Nanobody design against a Clostridium nucleotidyltransferase family protein

The site on this nucleotidyltransferase family protein from Clostridium posed a mixed chemical problem. An acidic helix carried hydrophobic side chains among its carboxylates, next to a pair of strands joined by an acidic turn. A binder had to cover the nonpolar surface while leaving those charges either paired or in water.

Target sequence: MLKREDIMEILEELNFPKEHYWVLAGASLVMHGVKNETRDIDLGCSKFLFESLIKNGYKPIVLKNSSRVIRVNEGLEIFEEWNVDNVELINNLPVGSLESIRKHKIKLGREKDLRDIELIDSFLQQK

Starting nanobody: EVQLVESGGGVVQPGGSLRLSCVASRIITRIRGTAWYRQTPGNQRDWLATIIGKKLISYADSVKGRFTVSRDNAKNTVYLQMNSLRPEDTALYYCRDIARGYWGQGTLVTVSS

This is the structural model for those sequences.
């Protein structure tokens, strides 16, 4: 399980250009403070970064919806053009806004996504 | 100009253990996300294990449970602990910096009776 400090260390070691990616899903919730830990890191990225990774030897996987993903490691996936409305800097790292993450989880509608929406809403109400 | 340097290879009997080390050639260069590979003559390099940060770790199925990757940031070193070695583990072993693309020269591991 990865805590905020683990996510920070991993992203800093990968050293991707910060204007070209953003942290999503469970890892974004950890960075925002909504959750204490997560199993995996999911990143969205620009087409520019995605193509750069392919040139450097990463192999893309084409999903059913024709979108592409690179699996850097068992716990790290990078999704081509999984865009969000807003990106925030948290600890100097680009993270999808809670509103953007919530919007996507509503669209997905899985049981775990509904639980995450409840956590996000509780977190925002305490502010 | 920065390269990785592997060490710790040698000759062992089946069932034995070895610990390989990977360091950067320049002391001011912090070792970062690292992957281990091995190569037998006439074959491509096979991926074995990756460590990014201290906790993002993965293994190839062929070595899972026998090999352990770890790192010691104070010593600027990544390790590959190889246990229960078999003759088919005989190979030249490499480490690679995955973000920068650097390779080492390799360290030879021979497992024979």
């Amino acid at each position: 399980m990865l805590k905020r400090e683990d996510i920070m260390e991993i992203l800093e070691e990968l050293n991707f250009p910060k204007e070209h990616y953003w942290v999503l899903a469970g890892a974004s919730l950890v960075m925002h403070g909504v959750k204490n830990e997560t199993r995996d890191i999911d990143l969205g990225c620009s087409k520019f970064l995605f193509e750069s990774l392919i040139k450097n030897g990463y192999k893309p996987i084409v999903l059913k919806n024709s979108s592409r993903v690179i699996r850097v490691n068992e716990g790290l996936e990078i999704f081509e053009e999984w865009n969000v409305d807003n990106v925030e800097l948290i600890n100097n790292l680009p993270v999808g806004s809670l509103e953007s993450i919530r919007k996507h989880k509503i669209k997905l509608g899985r049981e775990k996504d509904l639980r995450d929406i409840e956590l996000i809403d509780s977190f925002l109400q305490q502010k | 100009e920065v390269q990785l340097v592997e060490s710790g290879g040698g000759v062992v009997q089946p069932g034995g253990s070895l610990r390989l080390s990977c360091v950067a050639s320049r002391i001011i260069t912090r070792i970062r996300g690292t992957a281990w590979y091995r190569q037998t003559p006439g074959n491509q390099r096979d991926w074995l294990a990756t460590i990014i940060g201290k906790k993002l770790i993965s293994y190839a199925d062929s070595v899972k449970g026998r090999f352990t990757v770890s790192r010691d940031n104070a010593k600027n070193t990544v390790y590959l602990q190889m246990n229960s070695l078999r003759p088919e583990d005989t190979a030249l072993y490499y480490c690679r910096d995955i973000a920068r693309g650097y390779w080492g020269q390799g360290t030879l591991v021979t497992v024979s009776s």

Nothing was measured at the bench: all structures and outcomes here were computed by a predictive model. Residues are numbered sequentially along each chain, not by an antibody scheme, and every mutation was made in the nanobody.

In the starting complex, CDR2 supplied most of the contacts. Its Ile52 rested on target Ile10 and Leu14, its Leu56 lay between the helix and the strands, and its Ser58 hydrogen-bonded to target Asn73. Nanobody Lys54, Lys55, Lys64 and Arg71 formed salt bridges with target Glu9, Asp6, Glu74 and Glu13, respectively.

1. Mutating threonine 50 to glycine and lysine 54 to arginine, both in CDR2, was predicted to improve binding. Position 50 only grazed target Asn73 before and after. Arg54 kept the backbone hydrogen bond to target Glu9, but packed against that residue where the lysine had formed a salt bridge. Nanobody Ile52 took over from Leu56 in packing on target Asn73, while Ile98 and Ala99 in CDR3 gained contacts with target Tyr58 and Phe16. Removing the threonine may have let the surfaces settle together, though neither mutation was tested alone. This variant became the current lead.

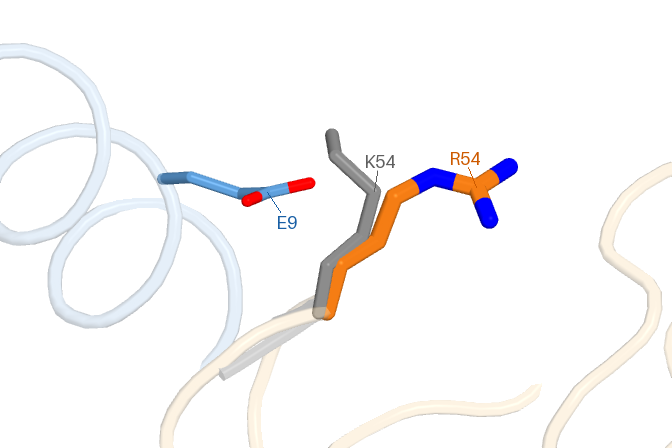
Lysine 54 to arginine beside target Glu9, with the old side chain in gray, the new one in orange and the target in blue. Dashes in these pictures mark polar contacts in a single prediction; the text follows the consensus of the predictions, so the two can differ.

2. With isoleucine 52 to arginine and serine 58 to arginine, the nanobody was far less likely to bind, by the model. In the current lead, Ile52 covered target Ile10, Leu14 and Asn73, and Ser58 hydrogen-bonded to that asparagine. The variant could not be placed reliably. Acidic as the site was, a long charged side chain probably suited its nonpolar patch poorly.

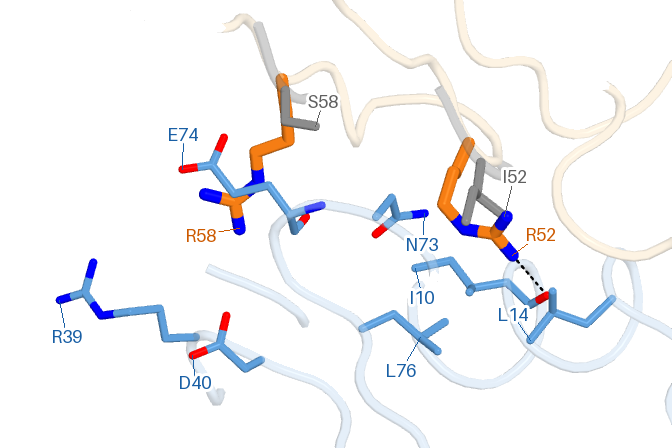
Isoleucine 52 and serine 58, each to arginine, with target residues including Ile10, Leu14, Asn73 and Glu74.

3. Lysine 55 to leucine with serine 58 to histidine was strongly disfavored by the calculation. The lysine had paired with Asp6 on the target helix, and the serine had fitted against target Asn73 and Glu74. No dependable complex emerged, so a lost charge pair and crowding by the histidine ring remained only plausible causes.

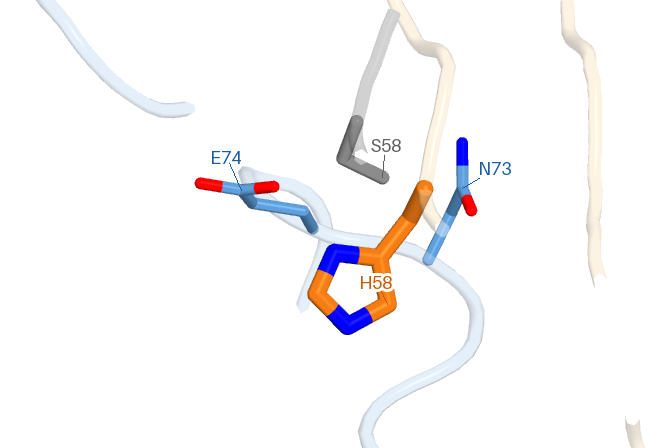
Serine 58 to histidine beside target Asn73 and Glu74.

4. After glycine 33 to aspartate in CDR1 and alanine 99 to isoleucine in CDR3, predicted affinity was much lower. The Gly33 backbone had hydrogen-bonded to target Glu13, and Ala99 had nestled against target Leu14 and Phe16. The new binding mode was uncertain. In the old one, aspartate would have brought negative charge close to that glutamate, and isoleucine might have been too bulky for the alanine's place.

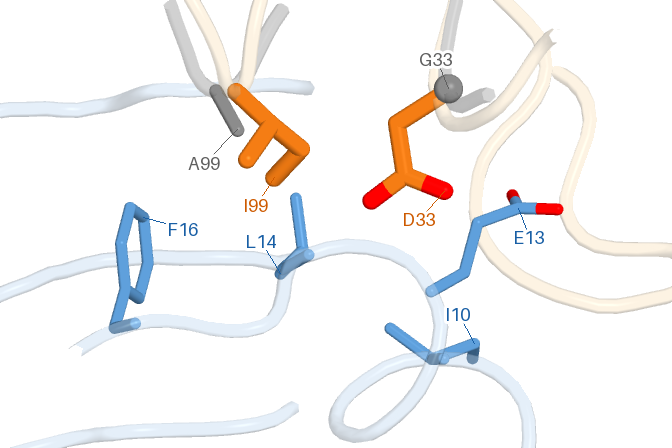
Glycine 33 to aspartate and alanine 99 to isoleucine, overlaid on the earlier pose with target Ile10, Glu13, Leu14 and Phe16.

5. The variant carrying threonine 29 to glycine in CDR1 and arginine 100 to asparagine in CDR3 was expected to be a stronger binder. Position 29 had no persistent contact with the target in either form. Arg100 had hydrogen-bonded to the backbone of target Leu14 and Asn15 and, through its own backbone, to target Asn56. Asn100 kept none of this, and nanobody Ala99 lost its packing on target Phe16, so the contacts did not explain the gain. Both mutations were carried into the current lead.

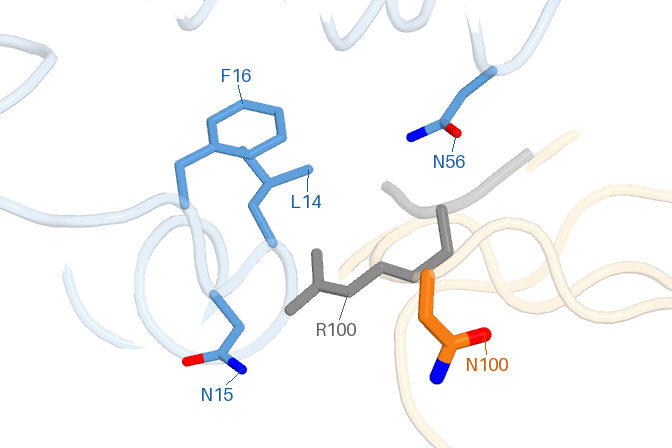
Arginine 100 to asparagine with target Leu14, Asn15, Phe16 and Asn56.

6. Isoleucine 52 to phenylalanine and isoleucine 98 to valine were together predicted to impair binding severely. The ring retained the contacts with target Ile10, Leu14 and Asn73 and reached Val72, but nanobody Arg54 lost its backbone hydrogen bond to target Glu9. In CDR3, Ile98 had brushed target Leu14, Tyr58 and Val72, whereas valine brushed only the tyrosine. Both mutations preserved hydrophobicity, which suggested that shape mattered too.

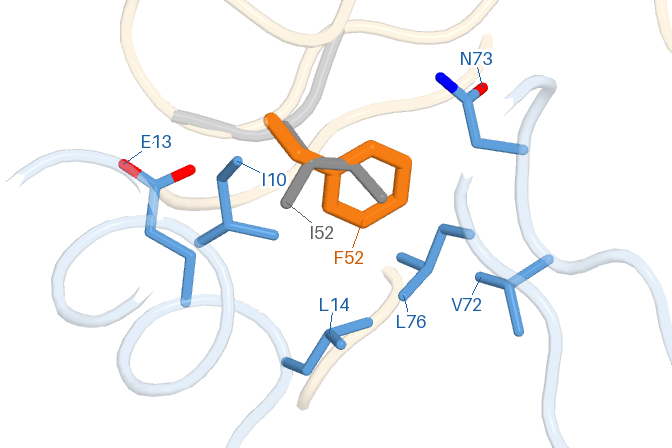
Isoleucine 52 to phenylalanine among target residues including Ile10, Leu14, Val72 and Asn73.

7. Isoleucine 31 to leucine in CDR1 with glycine 53 to alanine in CDR2 was favored by the calculation. Position 31 stayed in marginal contact with target Glu13. Ala53 preserved the backbone hydrogen bond to that glutamate and added packing on target Glu9 and Ile10, as if its methyl group filled a small gap against the helix. Nanobody Arg32 moved off target Glu13 to pack on Leu14 and hydrogen-bond to the backbone of Leu14 and Asn15, while nanobody Arg54 gave up its backbone bond to target Glu9. Either mutation could have contributed, and the variant became the current lead.

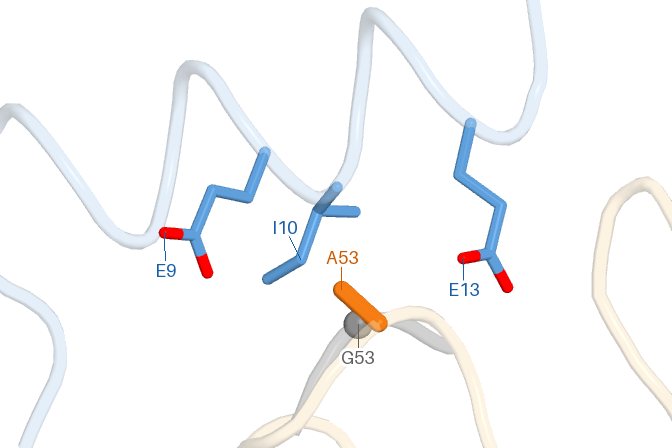
Glycine 53 to alanine beside target Glu9, Ile10 and Glu13.

8. Glycine 33 to asparagine with arginine 96 to glutamine gave a much lower predicted affinity. Arg96, in CDR3, had hydrogen-bonded to the backbone of target Asn56 and lain against Tyr58, while Gly33 had bonded to target Glu13. The model found no convincing arrangement for the variant. Even a neutral side chain might have obstructed the close backbone approach at position 33, but losing the arginine was an equally good explanation.

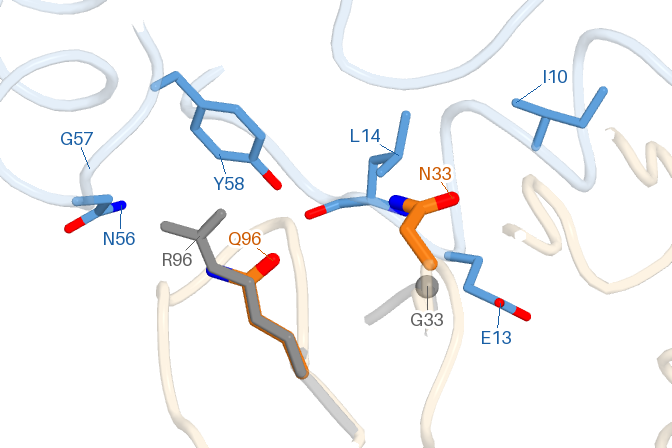
Glycine 33 to asparagine and arginine 96 to glutamine, overlaid on the earlier pose with target residues including Glu13, Asn56 and Tyr58.

9. Combining isoleucine 52 to phenylalanine with alanine 53 to serine made binding far less likely, by the model. The original pair had covered Glu9, Ile10, Glu13 and Leu14 on the target helix, and their replacements yielded no trustworthy geometry. A rigid ring and an added hydroxyl may have disturbed a close, largely nonpolar fit.

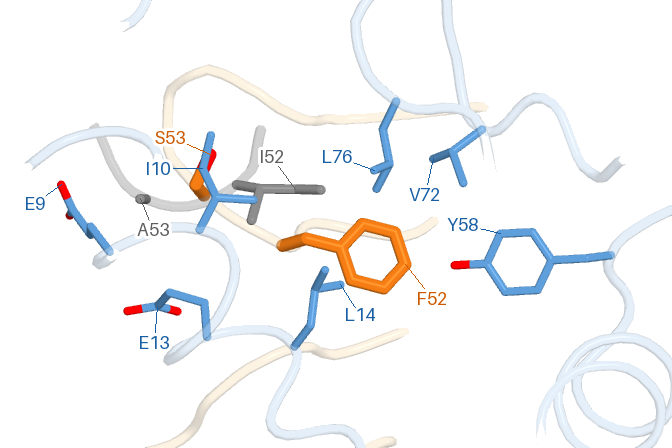
Isoleucine 52 to phenylalanine and alanine 53 to serine, with target residues including Glu9, Ile10, Glu13 and Leu14.

10. Glycine 50 to alanine with arginine 96 to glutamine was heavily disfavored by the calculation. Ala50, like the glycine, only skimmed target Asn73. Gln96 kept the hydrogen bond to the backbone of target Asn56 but lost the packing on Tyr58, for which arginine's long chain and flat guanidinium are well suited. Nanobody Arg32 also lost its bonds to target Leu14 and Asn15. New packing by nanobody Lys55, Leu56 and Ile98 apparently did not compensate.

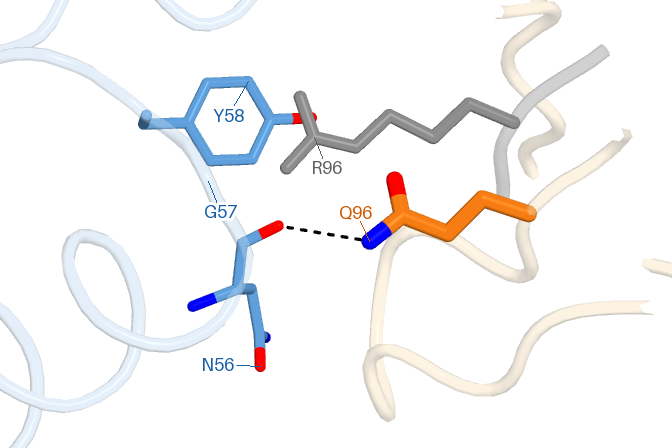
Arginine 96 to glutamine beside target Asn56, Gly57 and Tyr58.

11. With arginine 32 to glutamine and arginine 96 to isoleucine, the nanobody was expected to be a much weaker binder. Gln32 lay against target Glu13 without the arginine's hydrogen bonds to Leu14 and Asn15, and Ile96 scarcely reached target Asn56. The current lead's salt bridge from Arg54 to target Glu9 and backbone bond from Ile98 to target Tyr58 also disappeared. Both replaced arginines had reached backbone near the ends of target helices, where exposed carbonyls probably favored long, positively charged donors.

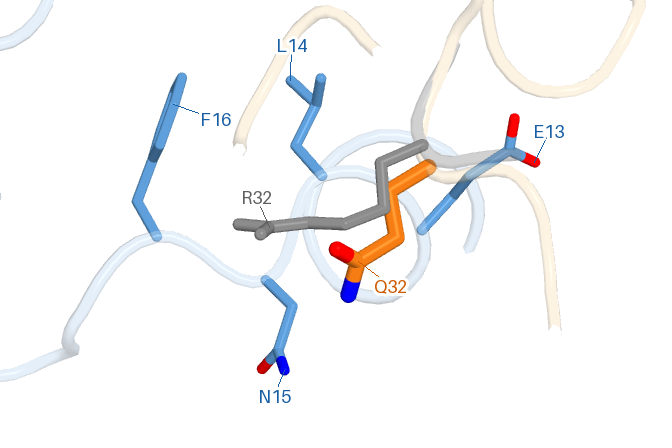
Arginine 32 to glutamine with target Glu13, Leu14, Asn15 and Phe16.

12. Arginine 30 to tyrosine in CDR1 and serine 58 to threonine lowered predicted affinity. Arg30 had lightly touched target Glu12 and Glu13, whereas tyrosine made no lasting contact. Thr58 reproduced the serine's interactions with target Asn73 and Glu74, although nanobody Leu56 came away from target Gly75. The cost may have reflected that shift or the removal of positive charge near the acidic helix.

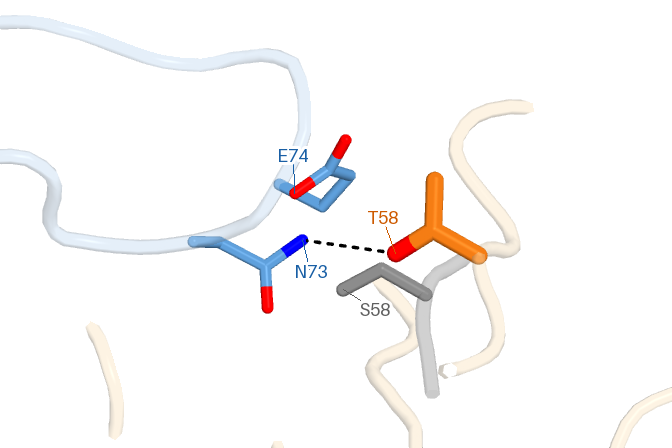
Serine 58 to threonine beside target Asn73 and Glu74.

13. Leucine 31 to glycine, together with glycine 50 back to threonine, was predicted to impair binding greatly. Position 31 remained at the fringe of target Glu13, and Thr50 now packed against target Asn73. Nanobody Lys55 gained contact with target Leu2, but nanobody Arg32 lost its hydrogen bonds to target Leu14 and Asn15. A glycine next door may have loosened that arginine, or the threonine may have altered how the nanobody sat.

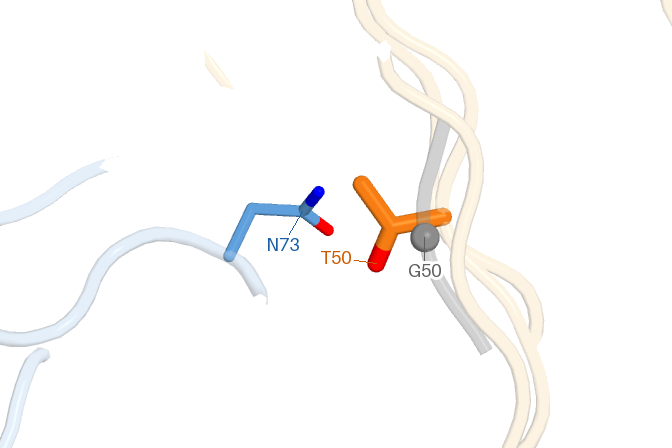
Glycine 50 to threonine beside target Asn73.

14. The CDR2 mutations isoleucine 51 to threonine and arginine 54 to tryptophan left the nanobody much less likely to bind, by the model. Ile51 had made only glancing contact with target Glu13 and Asn73, while Arg54 had paired with target Glu9. The variant's placement was too uncertain to interpret. Tryptophan could not have supplied the charge, and threonine may have weakened the packing that supported the loop.

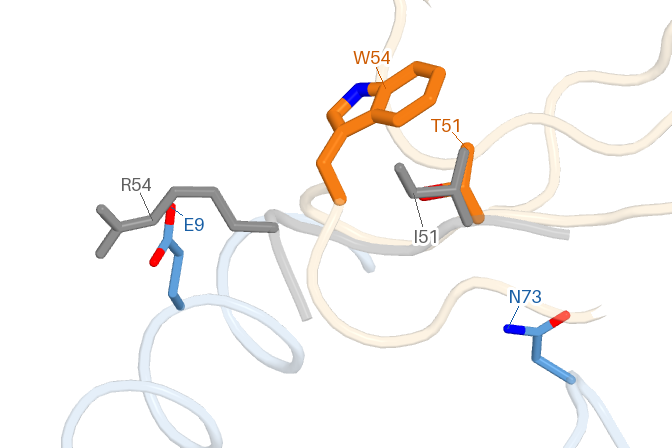
Isoleucine 51 to threonine and arginine 54 to tryptophan, with target Glu9 and Asn73.

15. For arginine 54 to glutamine with isoleucine 98 to serine, predicted affinity was far lower. The salt bridge to target Glu9 was gone, and Gln54 found no stable partner. Ile98 had packed on target Val72 and made a backbone hydrogen bond to Tyr58, whereas serine merely grazed target Leu14, Phe16 and Tyr58. Nanobody Arg32 slipped back onto target Glu13. The loss of charge pairing and of hydrophobic cover could each have contributed.

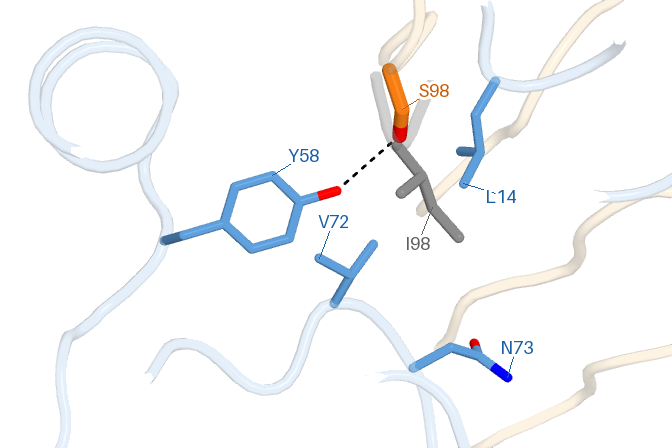
Isoleucine 98 to serine with target Leu14, Tyr58, Val72 and Asn73.

16. Lysine 55 to isoleucine with isoleucine 98 to leucine was strongly disfavored by the calculation. Ile55 packed on target Leu2, Asp6 and Ile10 but could not form the salt bridge to the aspartate. Leu98 rested on target Leu14 in place of the contacts with Val72 and Tyr58, and nanobody Arg32 again lost its bonds to the target backbone. The added nonpolar contact seemed a poor exchange for these more specific interactions.

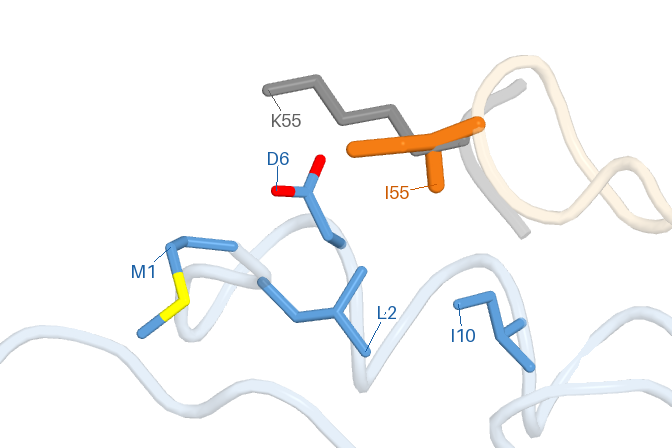
Lysine 55 to isoleucine with target Met1, Leu2, Asp6 and Ile10.

17. The variant with isoleucine 57 to arginine and serine 58 to asparagine, both in CDR2, was expected to be a weaker binder. Neither residue at position 57 engaged the target consistently, and Asn58 retained the serine's contacts with target Asn73 and Glu74. Nanobody Lys55 gained contacts with target Met1 and Leu2, while nanobody Leu56 left target Gly75. The same loss had accompanied threonine at position 58, hinting that a larger side chain there nudged the loop.

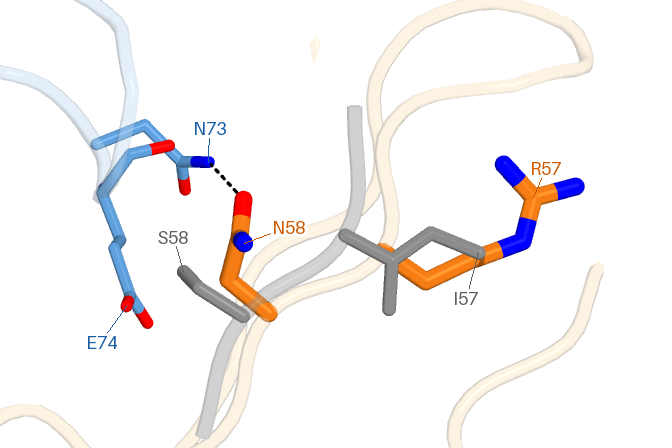
Isoleucine 57 to arginine and serine 58 to asparagine, with target Asn73 and Glu74.

18. Tyrosine 59 to asparagine in CDR2 and glycine 101 to histidine in CDR3 were predicted to impair binding sharply. The original residues had only lightly touched target Glu74 and Asn56, respectively, and the variant gave no well-defined complex. Such slight contacts did not account for the result, which may have come from changes in loop shape.

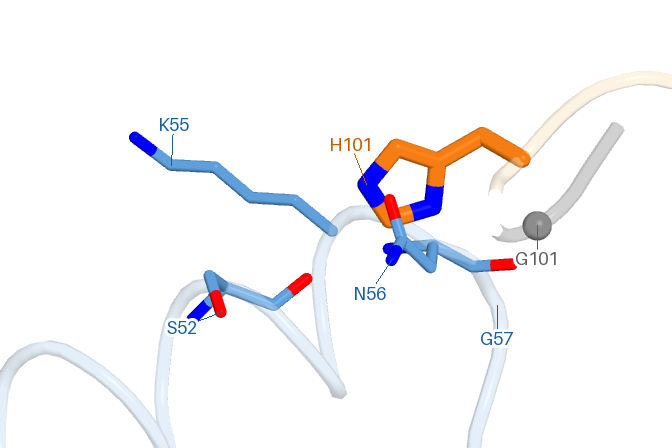
Glycine 101 to histidine, overlaid on the earlier pose with target Ser52, Lys55, Asn56 and Gly57.

The best design overall was variant 7, whose predicted affinity was far higher than that of the starting nanobody, although its interface was modelled with only moderate confidence. It carried threonine 29 to glycine, isoleucine 31 to leucine, threonine 50 to glycine, glycine 53 to alanine, lysine 54 to arginine and arginine 100 to asparagine.

Final nanobody: EVQLVESGGGVVQPGGSLRLSCVASRIIGRLRGTAWYRQTPGNQRDWLAGIIARKLISYADSVKGRFTVSRDNAKNTVYLQMNSLRPEDTALYYCRDIANGYWGQGTLVTVSS

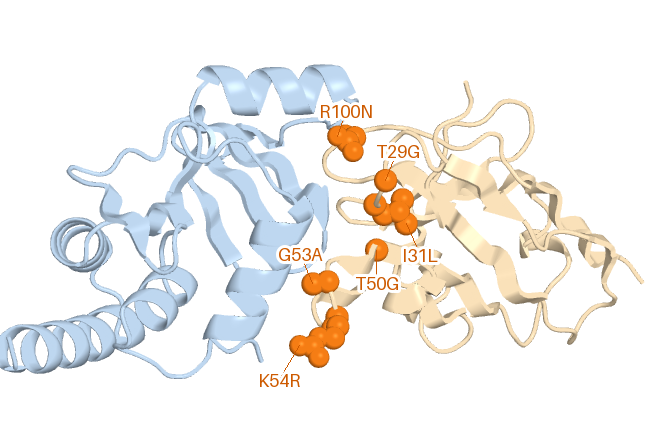
The final complex, with the target in pale blue, the nanobody in pale orange and side chains that differ from the start as orange spheres.

The predictions favored a closely fitted aliphatic center: nanobody Ile52, Ala53 and Leu56 around target Ile10, Ile98 on target Val72, and Ala99 on target Leu14 and Phe16. Around it they favored positive side chains with definite partners. Nanobody Lys55, Arg54 and Arg71 paired with target Asp6, Glu9 and Glu13, while nanobody Arg32 and Arg96 reached the target backbone at Leu14 and Asn15 and at Asn56, respectively. Small residues were preferred where the chains came close, with nanobody Gly33 at target Glu13 and nanobody Gly50 and Ser58 near target Asn73.

Because mutations came in pairs, each preference remained an inference. On that footing, the predictions argued against aromatic or charged residues at nanobody position 52, larger side chains at 33, 50 or 58, replacing the isoleucine at 98, and trading the interface's basic residues at 32, 54, 55 or 96 for neutral ones, even when the trade added packing.